A proline in a short helix stands out at this site on the C-deglycosylation enzyme beta subunit from Sphingomonadaceae, with neighbouring tyrosines of the starting nanobody resting against it. All structures and binding effects here come from computation, not measurement.

Target: MLPAETVIGQSGLVRVDGEIRLGVRLPWYRSLPLSTVFVEALSIDGDPVDPEAITFLYGGDRWTLAELADQTNRFWFVLDEAFLAISHPQLDVGESHVVALTISIFPPYIPGMKRANPQSEALVVHERMAA

Starting nanobody: EVQLVESGGGVVQPGGSLRLSCAASGFKLVYYPMYWYRQAAGIERELIATIVNDRYISYVDSVKGRFTISRDNSENTMYLQMNSLRAEDTGLYYCARTTSYNADILYWGQGTLVTVSS

The two are predicted to dock like this:
């Protein structure tokens, strides 16, 4: 089992059909509803990414960050990678960027709990083909 | 530009109720943790209520059970319903927002005055 605090997924930064995506993982040891997950901060090279520029991708679905709060019945399973699609800034394949991400969680069975999980990594943008 | 404007303060008798509003502009409330603070004369600002999306809400013990924080994302407005008011609730009430990259309060409103007196 992997109670892991990390939030950056194995895919790192990728470009898929011109869309920049950051792989992300649930920083918890059990699956949680998306409504209990909050993308608290994202920055690239020290510059905050506008939360309105971010779309959450999971299981073939897309949500704005605001829409996540409504997903009380959609679970993020602990081993599944999800993605943050970033409409700006644009990033070039092959370049390295410092990505700082904080994902907070509110497990519903632990009343009053909020756990912030910050992570910062230097990541190289890789091209990926769409499936 | 980010702006926060509090309203709804006034003079009320002990045991009375007030509803405070915090109108936000320049950003959408749903994307940020939001806070209510209050400040009595000669005292530091005190955090009294927190809302992070509609799933995480917390209160300081002195107001728990009496105050309710909420927000209306379509009107981009946060509220504080204050019931069973007491003289010690007198003070300036501020709404506040953190930045997306740390917990420090970066933006404050101008405050709305609440006076609880017999």
């Amino acid at each position: 089992m992997l109670p892991a605090e990390t939030v950056i997924g194995q895919s790192g930064l990728v470009r898929v059909d011109g869309e920049i995506r950051l792989g992300v993982r649930l920083p918890w040891y059990r699956s949680l509803p998306l409504s209990t997950v909050f993308v608290e901060a994202l920055s690239i090279d020290g510059d905050p990414v506008d939360p309105e520029a971010i779309t959450f991708l999971y299981g073939g679905d897309r949500w704005t960050l605001a829409e996540l709060a409504d997903q009380t019945n959609r679970f993020w399973f602990v081993l599944d990678e999800a993605f943050l699609a970033i409409s700006h800034p644009q990033l070039d394949v092959g370049e390295s960027h410092v990505v700082a991400l904080t994902i907070s969680i509110f497990p519903p069975y632990i009343p009053g709990m909020k756990r912030a999980n910050p992570q910062s990594e230097a990541l190289v943008v890789h091209e990926r083909m769409a499936a | 530009e980010v702006q926060l404007v509090e309203s709804g303060g006034g003079v009320v008798q002990p045991g009375g109720s007030l509803r405070l509003s915090c109108a936000a502009s320049g950003f959408k409330l749903v994307y940020y943790p939001m806070y209510w603070y209050r400040q009595a004369a000669g005292i530091e600002r005190e955090l009294i209520a927190t809302i992070v999306n509609d799933r995480y809400i917390s209160y300081v013990d002195s107001v728990k059970g009496r105050f309710t924080i909420s927000r209306d994302n379509s009107e981009n407005t946060m509220y504080l319903q204050m019931n069973s008011l007491r003289a010690e609730d007198t003070g300036l009430y501020y709404c506040a927002r953190t930045t997306s990259y740390n917990a420090d309060i970066l933006y404050w409103g101008q405050g709305t005055l609440v006076t609880v007196s017999s």

Numbering is sequential along each chain, which makes that proline target Pro51. The binder's CDR1 lies around it, CDR2 covers target Phe38 and Phe106, and CDR3 reaches target Pro48.

## Candidate 1: S100F

Binder Ser100, in CDR3, only grazes target Glu40, Ala41 and Pro48. Predicted binding under S100F is greatly improved, and the edit is carried forward.

The ring nestles among target Val39, Glu40, Ala41, Leu42, Val49, Pro51 and Ile54, and the residue forms a backbone-to-backbone hydrogen bond with Leu42. Phenylalanine probably fills a largely nonpolar hollow that serine leaves empty.

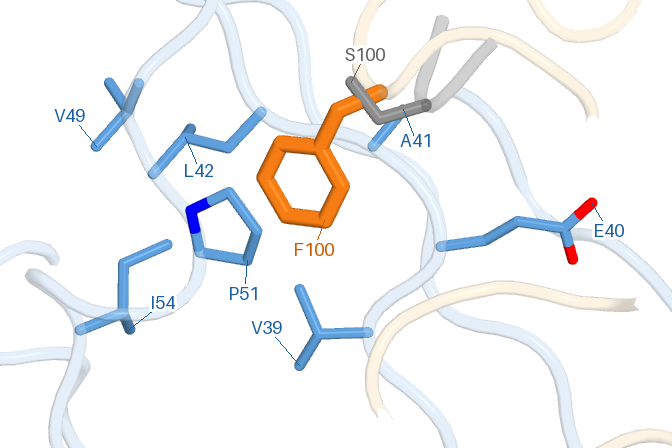
S100F among target Val39, Leu42, Val49, Pro51 and Ile54, with the old side chain gray, the new one orange and target residues blue. The close-ups each come from a single predicted structure, whose polar contacts are dashed; the text follows the consensus of the predictions, so the two can differ.

## Candidate 2: Y31M/F100R

Binder Tyr31, in CDR1, rests on target Pro51, Glu52, Leu65 and Ala66, while Phe100 occupies the hollow. If the binder takes on Y31M/F100R, its engagement is predicted to be severely impaired.

No reliable pose emerges. Burying a charge and removing a ring could both be costly, but this pair cannot separate the effects.

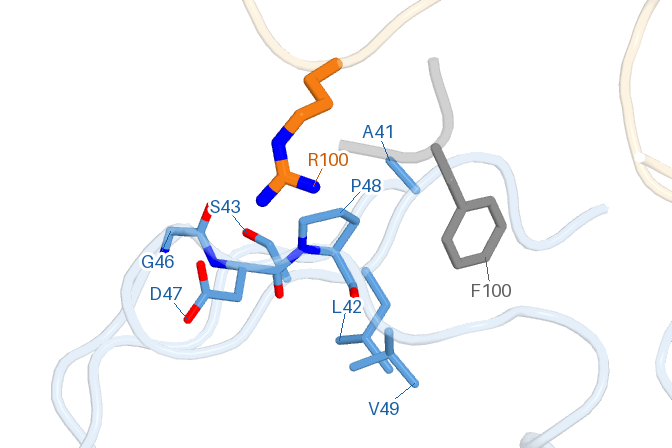
F100R overlaid on the earlier pose, near target Ala41, Leu42, Pro48 and Val49.

## Candidate 3: K28R

Binder Lys28, in CDR1, forms a salt bridge with target Glu52. With K28R, computed affinity stays about the same, so the best design so far keeps lysine.

Arginine only brushes Glu52. Binder Asn53 also loses its hydrogen bond to target Ser35, and binder Tyr56 its packing against target Gly112. The salt bridge seems to contribute little, as is common for exposed ion pairs.

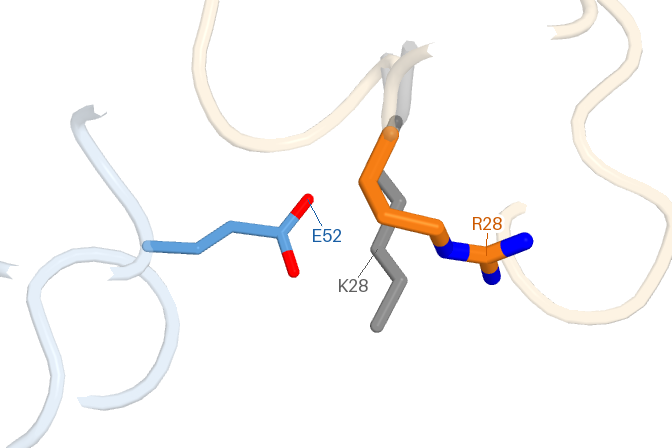
K28R beside target Glu52.

## Candidate 4: Y56N

Binder Tyr56, in CDR2, lies against target Phe106, Gly112, Met113 and Lys114 and hydrogen-bonds to the Gly112 backbone. Modelled binding under Y56N is much weaker, and tyrosine stays.

The variant cannot be placed with confidence. Asparagine can hydrogen-bond too, but presumably lacks the reach and broad surface to cover these loop residues.

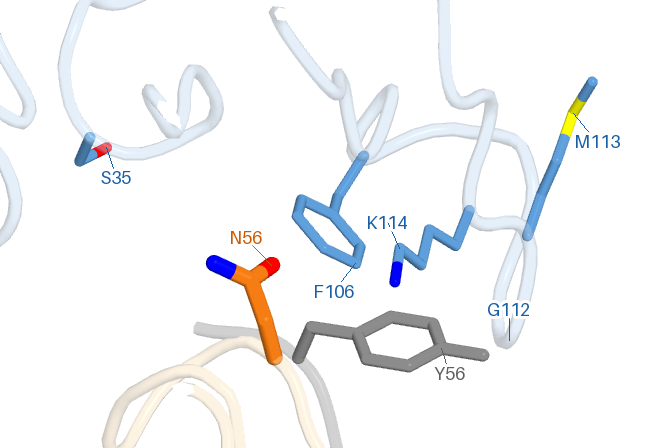
Y56N near target Phe106, Gly112, Met113 and Lys114.

## Candidate 5: Y31D

Binder Tyr31 spans two helical patches of the target, Pro51 with Glu52 and Leu65 with Ala66. If the binder takes on Y31D, its engagement is expected to suffer badly, so the edit is dropped.

The pose is uncertain. Aspartate removes the ring and would put a negative charge near target Glu52, either of which could hurt.

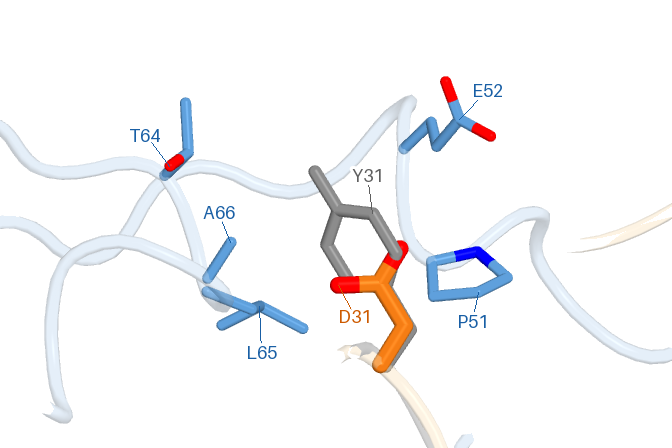
Y31D overlaid on the earlier pose, with target Pro51, Glu52, Leu65 and Ala66.

## Candidate 6: Y56G/Y101V

Binder Tyr56 covers the target's Phe106 patch, and binder Tyr101, in CDR3, leans on target Pro48. With Y56G/Y101V, predicted affinity falls sharply, and neither edit is kept.

There is no dependable structure to inspect. Given candidate 4, removing the Tyr56 side chain is a plausible cause, though valine's share is unknown.

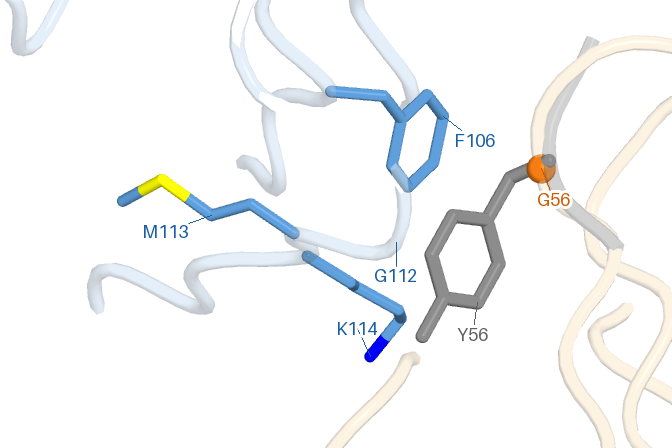
Y56G overlaid on the earlier pose, with target Phe106, Gly112, Met113 and Lys114.

## Candidate 7: F100M

Binder Phe100 reaches from the target strand at Val39 to Leu42 across to Val49, Pro51 and Ile54. Binding under F100M is predicted to be impaired, so phenylalanine remains.

Methionine keeps the backbone bond to Leu42 and contact with Glu40, Ala41 and Pro51, and binder Tyr101 picks up target Gly46. Packing against Val39, Leu42, Val49 and Ile54 is gone, suggesting that a slim, flexible chain fills the hollow less well than a ring.

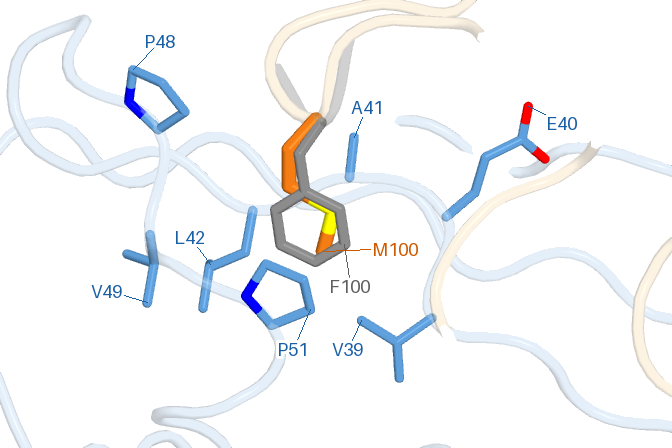
F100M among target Glu40, Ala41, Leu42 and Pro51.

## Candidate 8: Y31W

Binder Tyr31 sits against target Pro51, Glu52, Leu65 and Ala66. If the binder takes on Y31W, its modelled engagement is greatly impaired, and tyrosine is retained.

No trustworthy pose results. Being aromatic is apparently not enough here: the larger indole may not fit, or the tyrosine hydroxyl may matter.

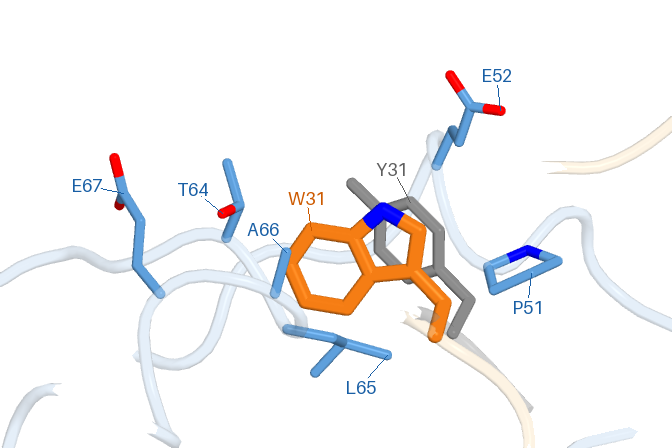
Y31W overlaid on the earlier pose, near target Pro51, Glu52, Leu65 and Ala66.

## Candidate 9: Y101L

Binder Tyr101 rests on target Pro48. With Y101L, predicted affinity increases, and the edit joins S100F in the best design so far.

Leucine makes only glancing contact with target Ala41, Ser43, Gly46 and Pro48, so the contacts don't explain the gain. A smaller side chain may simply be easier to accommodate.

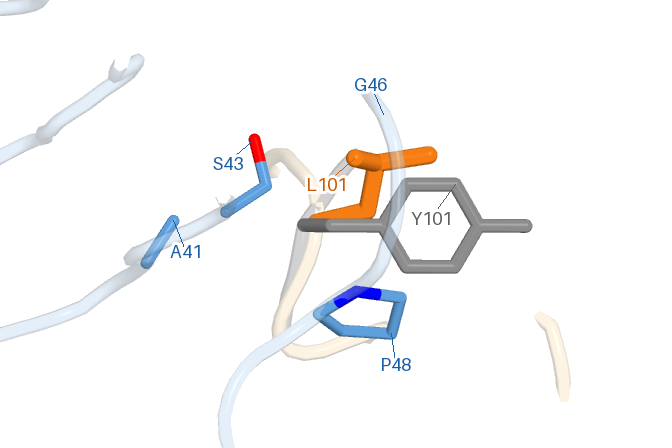
Y101L beside target Ala41, Ser43, Gly46 and Pro48.

## Candidate 10: D54P

Binder Asp54, in CDR2, has no consistent contact with the target. Computed binding under D54P is improved, and the edit is carried forward.

Proline just skims target Ala69. Elsewhere, binder Tyr56 recovers its hydrogen bond to target Gly112, and binder Leu101 settles onto target Pro48. Because proline restricts the backbone, it may hold CDR2 in a useful shape, although removing the charge could also help.

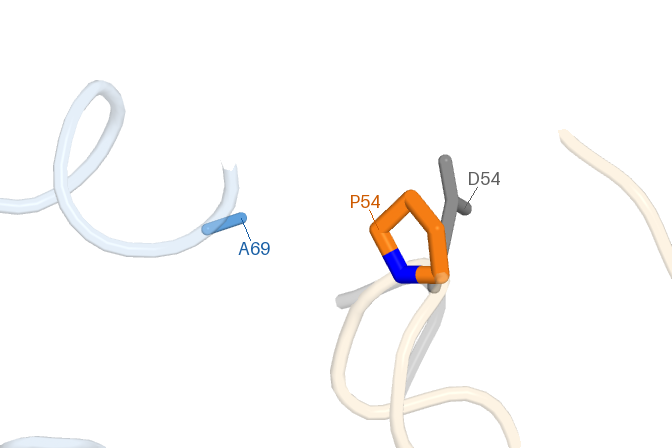
D54P beside target Ala69.

## Candidate 11: F100S

Binder Phe100 fills the hollow by target Leu42 and Val49, and this edit restores the starting serine. If the binder takes on F100S, its engagement is predicted to be far weaker, so Phe100 stays.

The binder has no well-defined placement. Leu101 and Pro54 apparently cannot make up for the lost nonpolar packing.

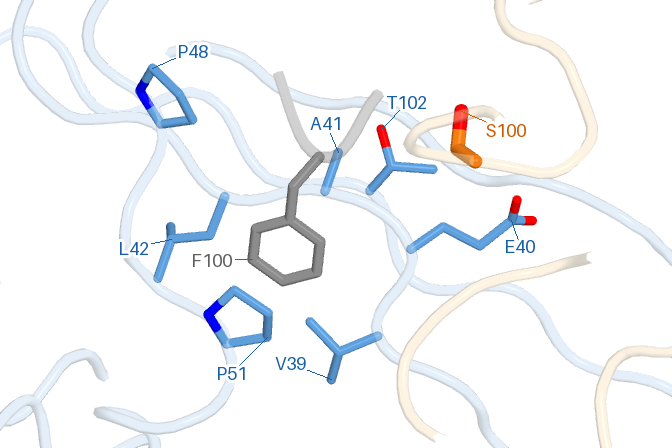
F100S overlaid on the earlier pose, with target Val39, Ala41, Leu42 and Pro51.

## Candidate 12: V30F

Binder Val30, in CDR1, touches target Ala66. With V30F, expected affinity drops steeply, and valine is kept.

The model gives no firm pose. There may be too little room against this helix for a phenyl ring.

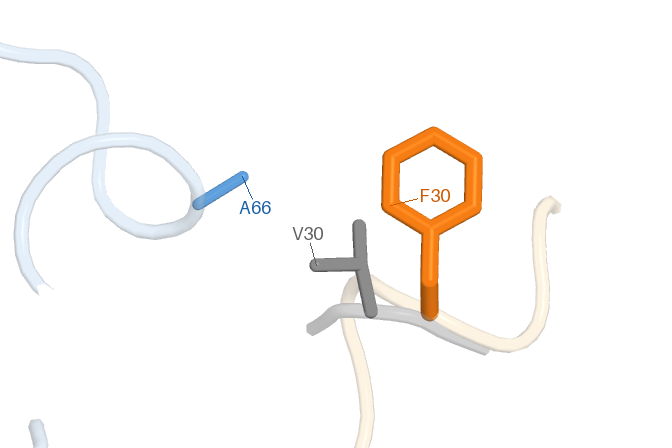
V30F beside target Ala66.

## Candidate 13: Y56L

Binder Tyr56 contacts target Phe106 and the stretch from Gly112 to Lys114. Predicted binding under Y56L is severely impaired, and the edit is set aside.

Leucine holds only Phe106 and cannot make the hydrogen bond to Gly112. Binder Val52 also loses target Lys114, while binder Asn53 and Arg55 lose their contacts with target Ser35. Together with Y56N, this suggests that the position needs tyrosine's combination of a long, flat surface and a polar tip.

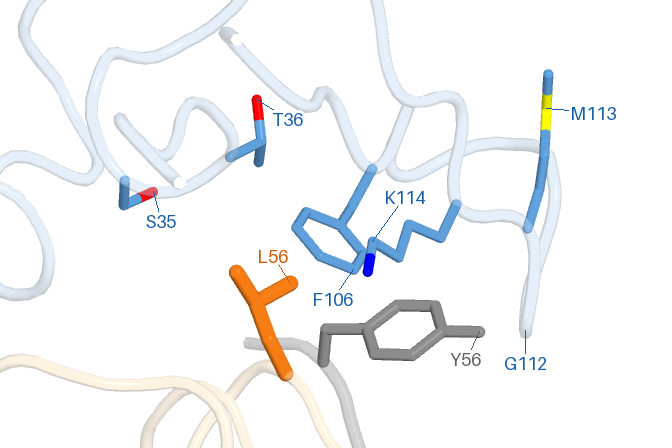
Y56L near target Ser35, Phe106, Gly112, Met113 and Lys114.

## Candidate 14: Y32E

Binder Tyr32, in CDR1, lies against target Pro51. If the binder takes on Y32E, its computed engagement is much poorer, so tyrosine stays.

The new contacts cannot be read reliably. Aromatic rings pair well with proline, and a charged glutamate is probably a poor substitute.

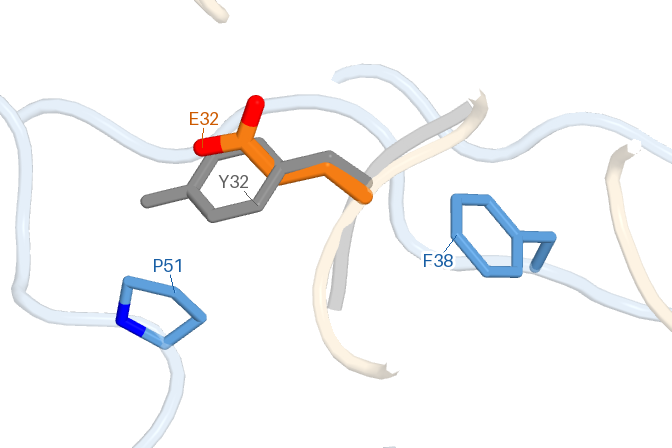
Y32E overlaid on the earlier pose, with target Phe38 and Pro51.

## Candidate 15: Y31M

Binder Tyr31 still covers target Pro51, Glu52, Leu65 and Ala66. With Y31M alone, predicted affinity decreases greatly, and the edit is dropped.

The pose is again unresolved. Aspartate, tryptophan and methionine all fall well short, pointing to a specific fit for tyrosine. Y31M could also account for candidate 2, leaving the effect of F100R unknown.

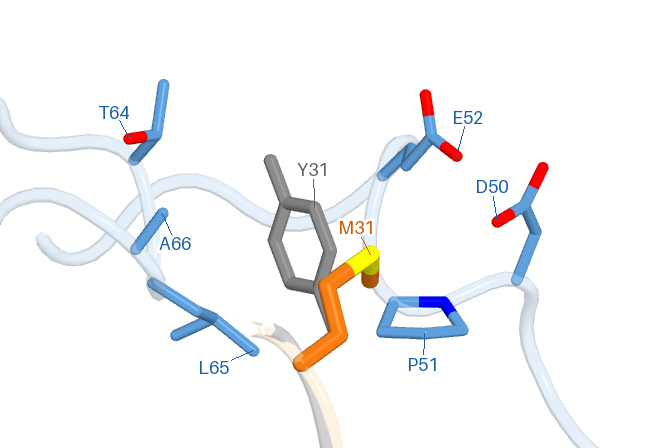
Y31M overlaid on the earlier pose, beside target Pro51, Glu52, Leu65 and Ala66.

## Candidate 16: R55L/F100N

Binder Arg55, in CDR2, touches target Ser35 and Phe106, while binder Phe100 sits in the hollow by target Leu42. Modelled binding under R55L/F100N is heavily impaired, and neither edit is kept.

Leucine retains only Ser35. Asparagine trades the hollow for target Pro48 and a hydrogen bond to the Val49 backbone. Binder Asn53 loses target Ser35 and Ala69, and binder Tyr56 loses its bond to target Gly112. The other edits at position 100 make F100N a likely contributor, but it is not isolated.

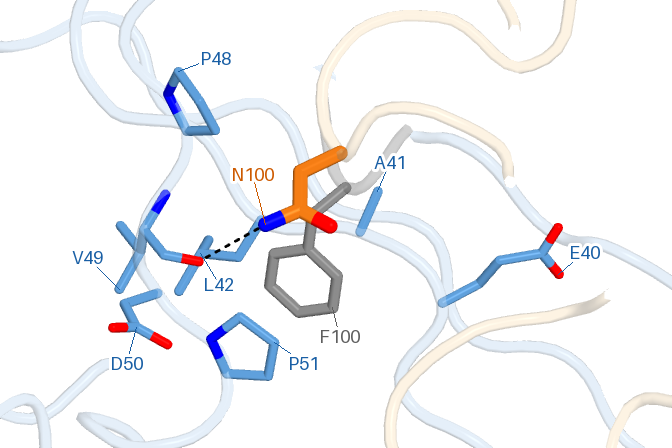
F100N near target Leu42, Pro48, Val49 and Pro51.

## Candidate 17: R55Q/T99S

Binder Arg55 lies against target Ser35 and Phe106, and binder Thr99, in CDR3, grazes target Glu40. If the binder takes on R55Q/T99S, its engagement is predicted to be enhanced, and both edits enter the best design so far.

Glutamine and serine make the same contacts as their predecessors. The gain is therefore unexplained, and neither edit can be credited alone.

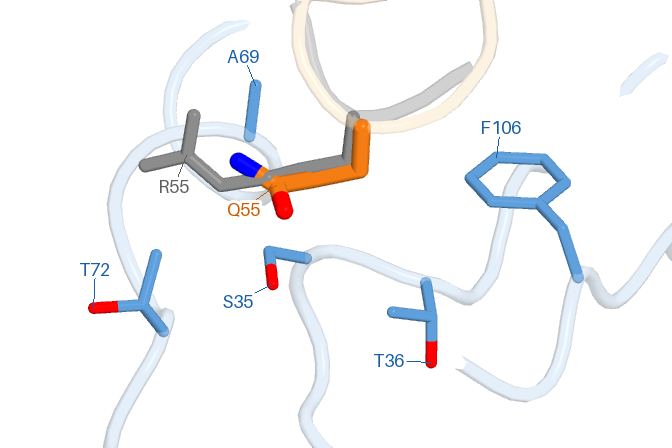
R55Q among target Ser35, Thr36, Ala69, Thr72 and Phe106.

## Candidate 18: N53Y

Binder Asn53, in CDR2, hydrogen-bonds to the backbone of target Ser35 and touches Ala69 and Phe106. With N53Y, computed affinity falls sharply, so asparagine remains.

Tyrosine meets target Ser35, Phe38 and Ala69 and bonds to the Val37 backbone instead. Meanwhile, binder Gln55, Leu101 and Ala103 lose their packing against target Ser35, Pro48 and Glu40, respectively. The bulky ring may gain its contacts by nudging the rest of the binder out of place.

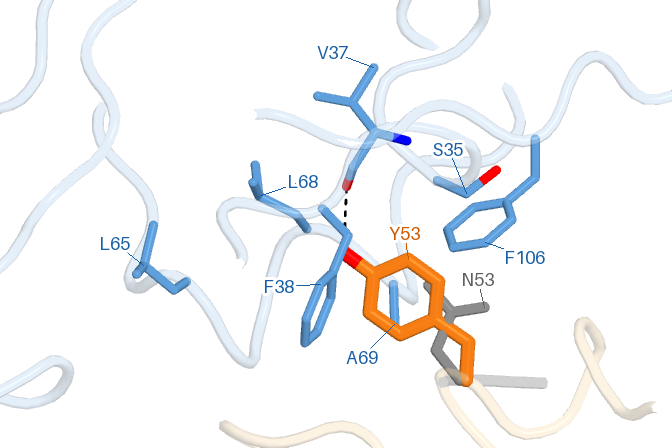
N53Y among target Ser35, Val37, Phe38, Ala69 and Phe106.

## What the predictions favor

The best design overall is candidate 17, which carries D54P/R55Q/T99S/S100F/Y101L and is predicted to bind far better than the start.

Final nanobody: EVQLVESGGGVVQPGGSLRLSCAASGFKLVYYPMYWYRQAAGIERELIATIVNPQYISYVDSVKGRFTISRDNSENTMYLQMNSLRAEDTGLYYCARTSFLNADILYWGQGTLVTVSS

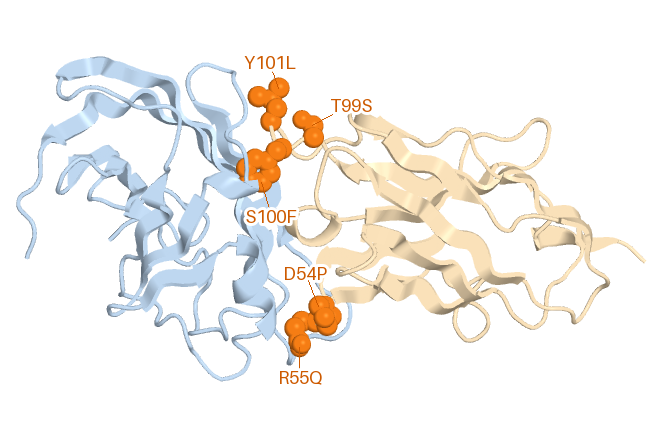
The whole final complex, with the target pale blue, the binder pale orange and the side chains that differ from the start as orange spheres.

The predictions favor aromatic anchors in each of the binder's CDRs. Phe100 fills the target's nonpolar hollow and pairs with the backbone of target Leu42; methionine does less well there, and serine far less. Binder Tyr31 and Tyr32 cover target Pro51, and binder Tyr56 spans target Phe106 and the Gly112 loop. None of the replacements tried for these tyrosines comes close.

Around those anchors, the models prefer modest side chains on the binder: Val30, a hydrogen-bonding Asn53, Pro54, Leu101, and Gln55 together with Ser99. Position 28 accepts lysine or arginine. For predicted binding, avoid large rings at 30 and 53, acidic residues at 31 and 32, and swapping an anchor for something merely similar in polarity, since shape appears to count as well.